Biochemist: The target is a cellulose biosynthesis protein from Enterobacterales, possibly a single domain: MNKYDSDILQLPFESGWQDLTQLLFSQILNDNDAQTAQEKLRNIGKDIALRYPLPDGENIKSFESHINHVLTLFKWGFVTISPARSELLLVHCAWPHFTQHQDDAQWRLASAGVLEGLYEAWLTHQGGNIEMQVHGQSTDAKDVFIFRYAHNTLVE

The starting design is an 87-residue minibinder: MKRKYKSPEEAVEAYLEAEDGSFPLINLKGFKKEATEFLSILVERLKEIAGDDEEEREEYASYVEFYGYRFGLDPEEVEEFLEELLS

Co-folded model of the target and the binder:
Amino acid sequence: MNKYDSDILQLPFESGWQDLTQLLFSQILNDNDAQTAQEKLRNIGKDIALRYPLPDGENIKSFESHINHVLTLFKWGFVTISPARSELLLVHCAWPHFTQHQDDAQWRLASAGVLEGLYEAWLTHQGGNIEMQVHGQSTDAKDVFIFRYAHNTLVE
Amino acid sequence: MKRKYKSPEEAVEAYLEAEDGSFPLINLKGFKKEATEFLSILVERLKEIAGDDEEEREEYASYVEFYGYRFGLDPEEVEEFLEELLS
Repeated sequence: MNKYDSDILQLPFESGWQDLTQLLFSQILNDNDAQTAQEKLRNIGKDIALRYPLPDGENIKSFESHINHVLTLFKWGFVTISPARSELLLVHCAWPHFTQHQDDAQWRLASAGVLEGLYEAWLTHQGGNIEMQVHGQSTDAKDVFIFRYAHNTLVE
Repeated sequence: MKRKYKSPEEAVEAYLEAEDGSFPLINLKGFKKEATEFLSILVERLKEIAGDDEEEREEYASYVEFYGYRFGLDPEEVEEFLEELLS
């Protein structure tokens, strides 16, 4: 550990920020009904998108690249975006998670809500109609989220 | 609001110039009144490209549906374009 003492001291606030965020997420989920919690979490994501607007993308590849630049700065992993049946499929990989915390399900649920709002706001800013929405799908992987960007009548 | 393309024809050309495996995220800001013109031209061109290839027409139908909804058409309007593409 002595060789890395200065490196450890340079990162202490990142560790604290993850714990604080997890506790805030849990409070939102515990203090609200599910619909209200989801709305609050999606609004947080939309506000992040407002603070970090993306350049106009000409295609999925450039849009994906712009997103991944921001995600890299945040250390939030990366996304792969591909067309699917009448929608875009967004696969978000390497999302941070805690190995030592018992609240992994609440962390994933709240994180998914924030990411839904983030991606939806970014896509709407690129010219999408407001009826196009981002909604998550179930997955077994702890550090992967799958989202669908589609018309609200096609997501159930 | 700035228009990214000067006309619906220019927007269709941008879509058709996309490489295989690259799906254009056409941004028609300022164009929403012309969405049906864009889709009419796109469907015509995609039918020419696919010819009688029913599988390719089905793939194109899913993209036409995506753009129709992205530009704010209602389901009945979108279905009309899908029926034309698949006919």

Where do they meet?

Structural biologist: A binder loop runs along target residues E58 to I60, pairing backbone with backbone, and continues toward Q126. The binder's third helix lies across P83 to L88 and reaches N129, Y149 and H151. All structures and outcomes here are model predictions, untested by experiment.

Biochemist: The first mutant has F to Y at position 23, N to Y at 27 and F to L at 66. What do the original residues touch?

Structural biologist: F23 rests on the target's I60 and P83, N27 on Q126, and F66 on S86, E87, L88, M132 and Y149. The calculation disfavors this mutant and finds no reliable pose. Leucine may underfill the space around position 66, but no substitution is isolated.

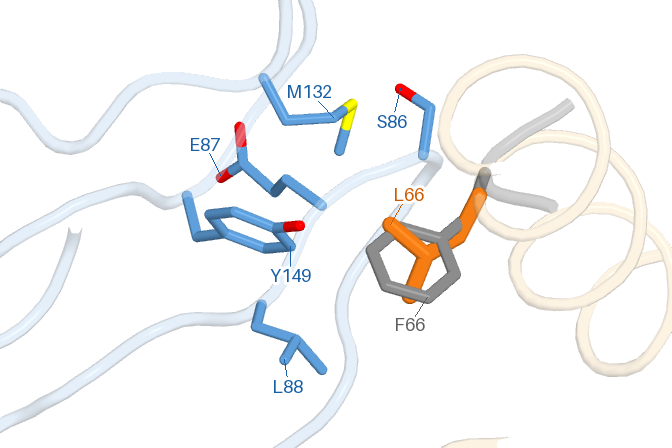
F to L at position 66 near target S86, L88 and Y149, with the old side chain gray, the new orange and target residues blue. Each close-up shows one of several predicted models, with close polar atoms joined by dashes; some don't hold up in repeat predictions, and the text doesn't count them.

Biochemist: Back on the starting design, what about F to Y at 23, K to P at 32 and F to M at 66?

Structural biologist: Besides those phenylalanines, this replaces K32, which grazes the target's G127 and N129. The mutant is much less likely to bind, by the model, and its placement is uncertain. Proline could disturb the second helix, or either phenylalanine could be missed.

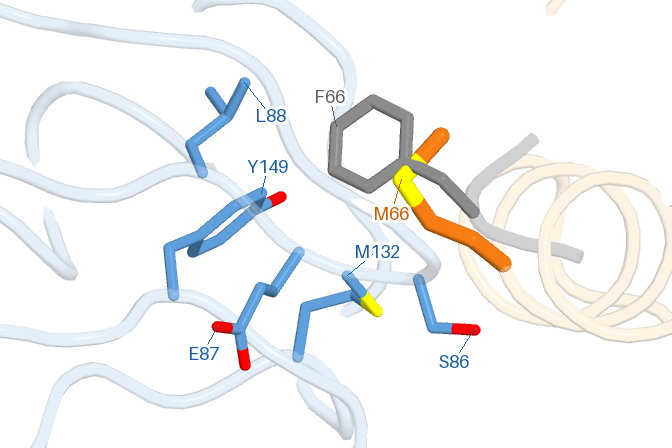
F to M at position 66 near target L88, M132 and Y149.

Biochemist: And N to E at 27, F to L at 66 and Y to T at 69?

Structural biologist: Y69 lies against the target's H151 and L154, extending the surface F66 covers, while N27 meets Q126. This is strongly disfavored, with no dependable pose. Removing neighboring rings plausibly strips the helix of packing surface.

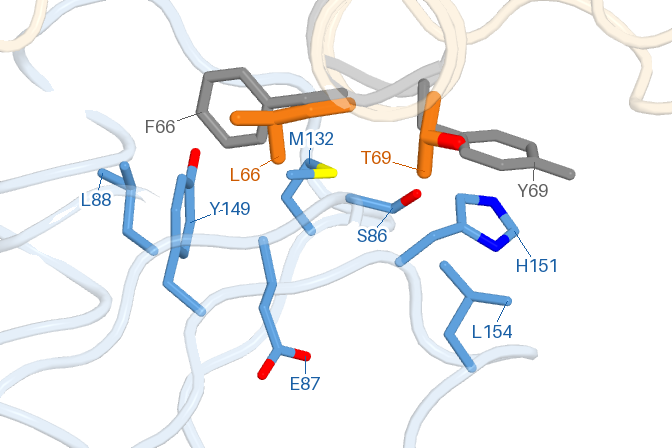
F to L at 66 and Y to T at 69, laid onto the earlier pose near target L88, Y149 and H151.

Biochemist: What does E to Y at position 65 do alone?

Structural biologist: E65 touches and hydrogen-bonds to the target's S86. By the model, the mutant is far less likely to bind, and it has no settled position. A rigid ring may suit this polar spot poorly.

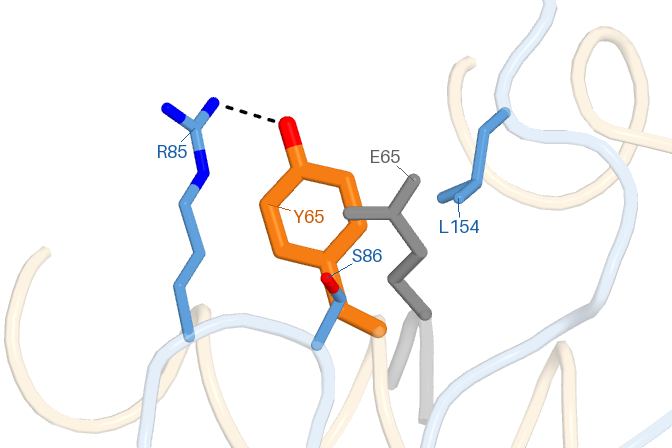
E to Y at position 65 near target R85, S86 and L154.

Biochemist: Next come K to L at 4, Y to F at 63 and Y to T at 69.

Structural biologist: K4 hydrogen-bonds to the target's G57 backbone and touches E58, Y63 rests on P83, and Y69 on H151 and L154. The calculation strongly disfavors the mutant and cannot place it confidently. Leucine's side chain cannot hydrogen-bond, though the other substitutions may matter as much.

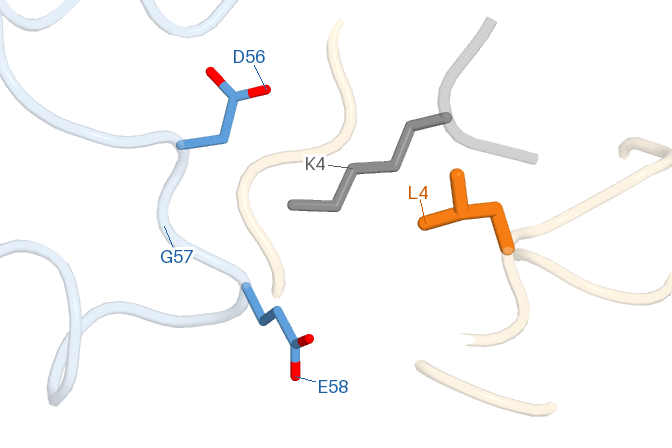
K to L at position 4, laid onto the earlier pose near target D56, G57 and E58.

Biochemist: How about R to W at position 70?

Structural biologist: R70 hydrogen-bonds to the target's Y149 and Q126 backbone, touches G128, and pairs backbones with N129. The mutant is much more likely to bind, by the model, and becomes the incumbent, the design to beat. W70 keeps the N129 pairing and spreads over Q126, G127, G128 and Y149. Glycines leave their backbone accessible to a flat ring, which probably outweighs the lost hydrogen bonds and the binder's Y63 leaving P83.

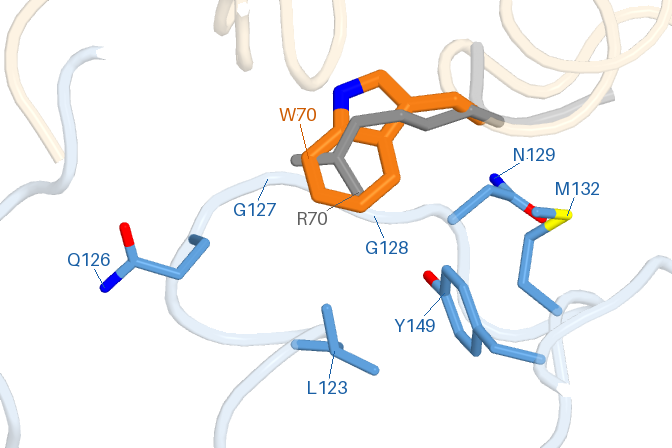
R to W at position 70 near target Q126 to N129 and Y149.

Biochemist: On that incumbent, K to R at position 2?

Structural biologist: K2 makes no lasting target contact. The calculation favors the substitution, so it is carried forward. R2 makes none either, and the binder's K4 loses a salt bridge with E58, so contacts don't explain the gain.

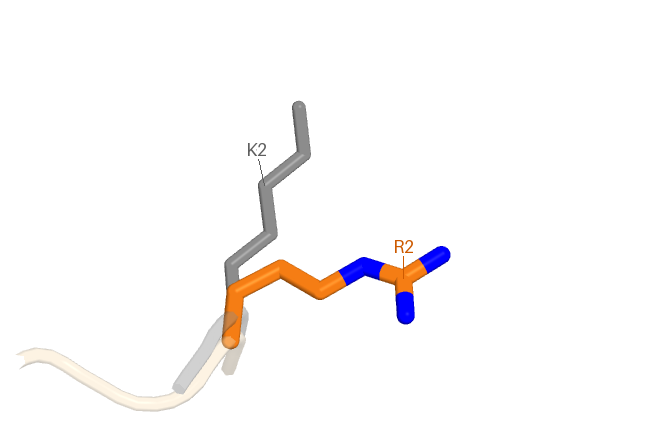
K to R at position 2, with no target residue close enough to draw.

Biochemist: Then S to H at position 62?

Structural biologist: S62 sits against the target's R85. The mutant is less likely to bind, by the model. Yet H62 hydrogen-bonds to R85 and S86, and the binder's N27 gains contact with Q126. The contacts leave this loss unexplained.

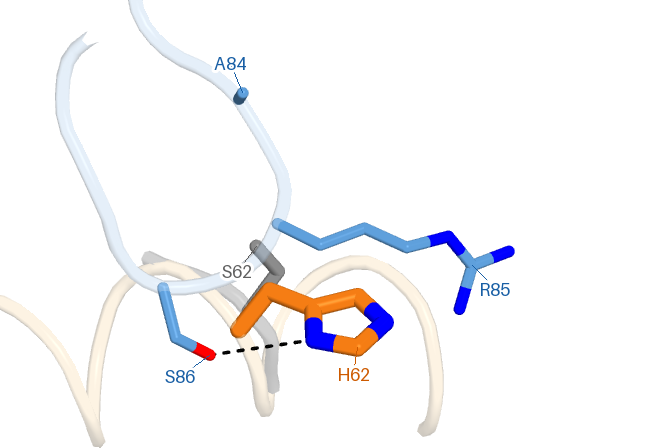
S to H at position 62 near target A84, R85 and S86.

Biochemist: What about Y to N at position 5?

Structural biologist: Y5 has no persistent contact with the target. This mutant is disfavored. N5 has none either, while the binder's F23 gains L88 and N27 gains Q126, so the cause is unclear.

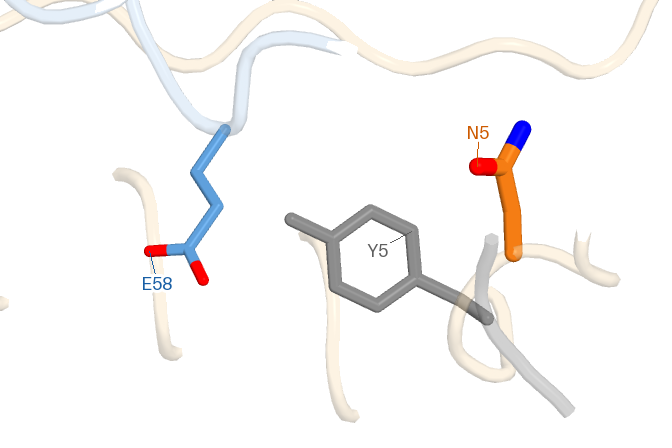
Y to N at position 5 near target E58.

Biochemist: And W to S at position 70?

Structural biologist: W70 covers the target's Q126 to G128 and Y149. With serine, binding is far less likely, by the model, and no trustworthy pose emerges. So short a side chain presumably leaves that surface bare.

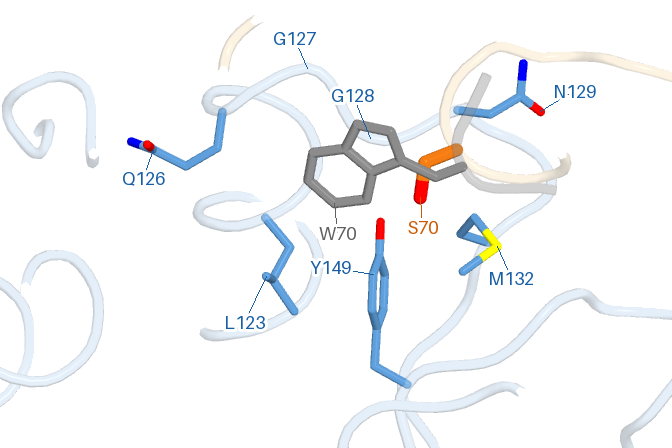
W to S at position 70 near target Q126 to N129 and Y149.

Biochemist: Suppose we take L to I at 25, W to Y at 70 and S to Q at 87.

Structural biologist: L25 pairs backbones with the target's E58 and touches N59 and F63, W70 covers the glycine loop, and S87 has no steady partner. The calculation strongly disfavors this mutant. I25 adds contact with I60, Q87 stays unengaged, and Y70 keeps most of tryptophan's contacts, hydrogen-bonding to the Q126 backbone. Its smaller ring may cover less, but the blame cannot be assigned.

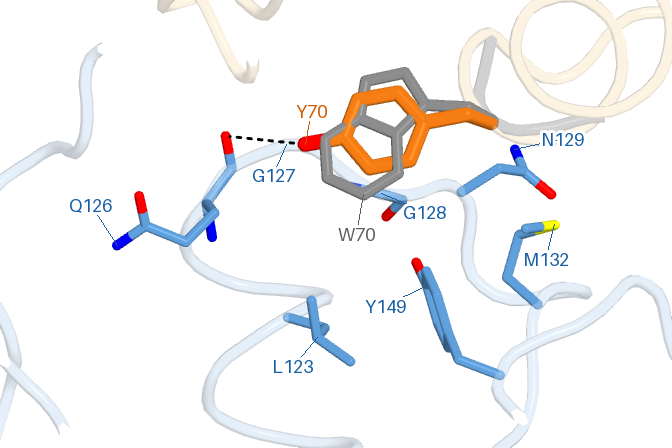
W to Y at position 70 near target G127, G128 and Y149.

Biochemist: What of S to N at 22, S to H at 62 and P to E at 75?

Structural biologist: S22 only brushes the target's N59 to K61, S62 meets R85, and P75 skims H151 and T153. This mutant is favored and becomes the incumbent. N22 lies against N59 and K61 and hydrogen-bonds to the I60 and K61 backbone. H62 bonds to S86, and E75 to T153. The binder's K4, N27 and Y63 also regain contacts. Histidine alone was disfavored, so the gain may come from the other substitutions or the combination.

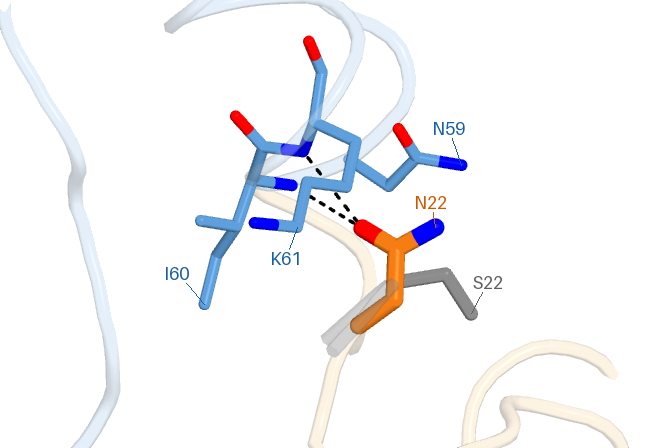
S to N at position 22 near target N59, I60 and K61.

Biochemist: From there, N to Q at position 22?

Structural biologist: N22 holds those backbone hydrogen bonds to the target's I60 and K61. The mutant is much less likely to bind, by the model. Q22 merely grazes N59 and K61, and the binder's Y63 leaves P83. The extra methylene probably puts the amide out of register.

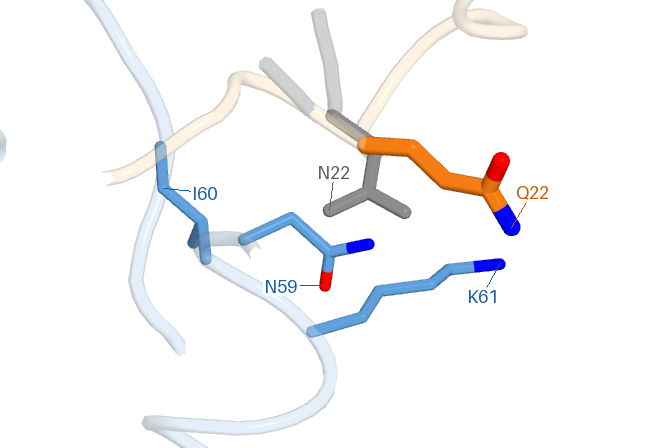
N to Q at position 22 near target N59, I60 and K61.

Biochemist: Now F to S at 23, K to Y at 29 and F to L at 66?

Structural biologist: F23 covers the target's I60 and P83, K29 now hydrogen-bonds to the T124 and G128 backbone, and F66 spans S86 to L88, M132 and Y149. This is heavily disfavored. S23 keeps only its backbone bond, Y29 touches Q126 and G127 without lysine's hydrogen bonds, and L66 falls short of M132 and Y149. Any of these losses could contribute.

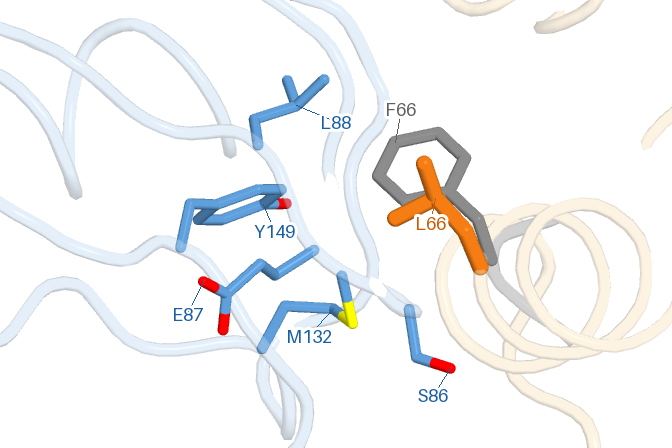
F to L at position 66 near target L88, M132 and Y149.

Biochemist: What happens with Y to P at position 5?

Structural biologist: Y5 is still unengaged with the target. The calculation rates the mutant about level, so the incumbent stays. P5 is unengaged too, and the binder's R3 takes over K4's salt bridge with E58, perhaps an even trade.

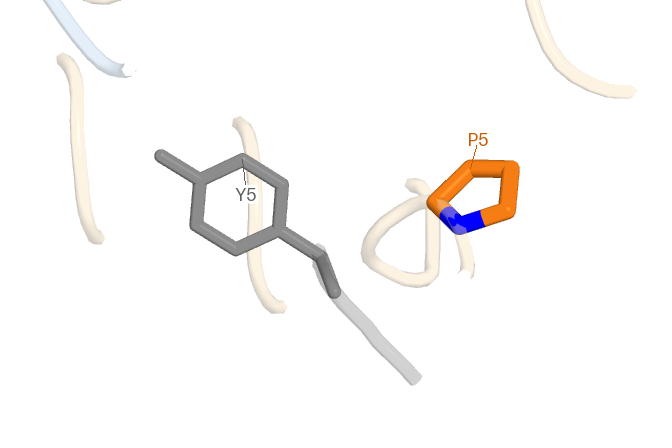
Y to P at position 5, with the old binder laid onto the new pose and no target residue close enough to draw.

Biochemist: And P to L at position 24?

Structural biologist: P24 makes only glancing contact with the target's E58 and N59. The mutant is less likely to bind, by the model. L24 touches just as lightly, but the binder's N22 loses its hydrogen bonds, although its E59 gains a salt bridge with R85. Proline probably holds the loop in shape.

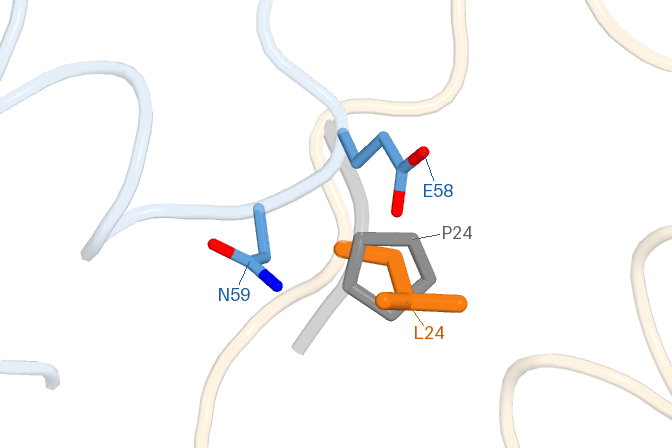
P to L at position 24 near target E58 and N59.

Biochemist: How about F to L at 23, E to L at 56 and E to R at 65?

Structural biologist: F23 meets the target's I60 and P83, E56 nothing consistently, and E65 bonds to S86. The mutant is about as likely to bind as the incumbent, by the model, and is not kept. L23 retains I60 but loses P83, L56 stays unengaged, and R65 bonds to S86. The binder's H62 loses its S86 bond and F66 leaves E87. Leucine may be hydrophobic enough at 23.

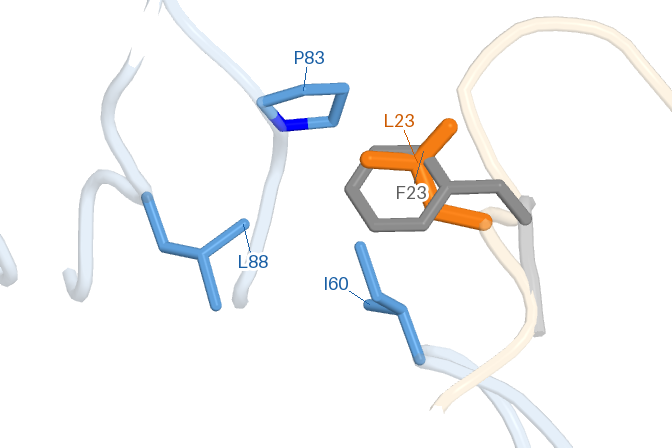
F to L at position 23 near target I60, P83 and L88.

Biochemist: And E to R at position 65 by itself?

Structural biologist: E65 again starts out bonded to the target's S86. The calculation shows essentially no preference, and glutamate stays. R65 makes that bond too, while H62 loses its own. Since tyrosine fared badly on the starting design, a flexible polar side chain seems to matter more than charge.

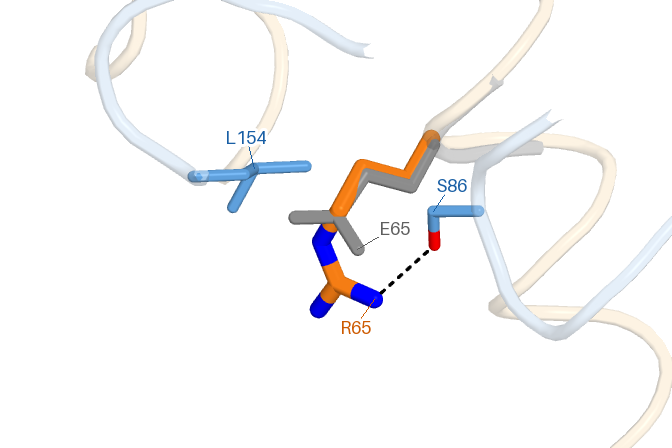
E to R at position 65 near target S86 and L154.

Biochemist: Which design comes out best overall?

Structural biologist: The one carrying R2, N22, H62, W70 and E75: MRRKYKSPEEAVEAYLEAEDGNFPLINLKGFKKEATEFLSILVERLKEIAGDDEEEREEYAHYVEFYGYWFGLDEEEVEEFLEELLS

It is much more likely to bind than the starting design, by the model, and its predicted interface is confident.

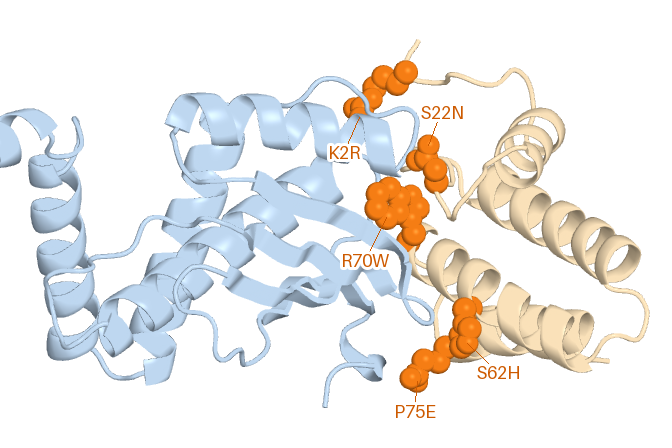
The final complex, with the target pale blue, the binder pale orange and side chains that differ from the start as orange spheres.

Biochemist: So what does this target want from a binder?

Structural biologist: The predictions favor tryptophan at binder position 70, over the target's glycine loop and Y149. They favor a loop paired with the target's E58 to I60, with asparagine at 22, proline at 24 and probably a sizable hydrophobic residue at 23. Position 65 suits a flexible hydrogen-bonding partner for S86. F66 and Y69 look worth keeping, though neither was changed alone, and polar contacts from K4, K29, H62 and E75 line the edges. The calculation disfavors serine at 70, tyrosine at 65, glutamine at 22 and leucine at 24, and added hydrogen bonds alone do not guarantee better predicted binding.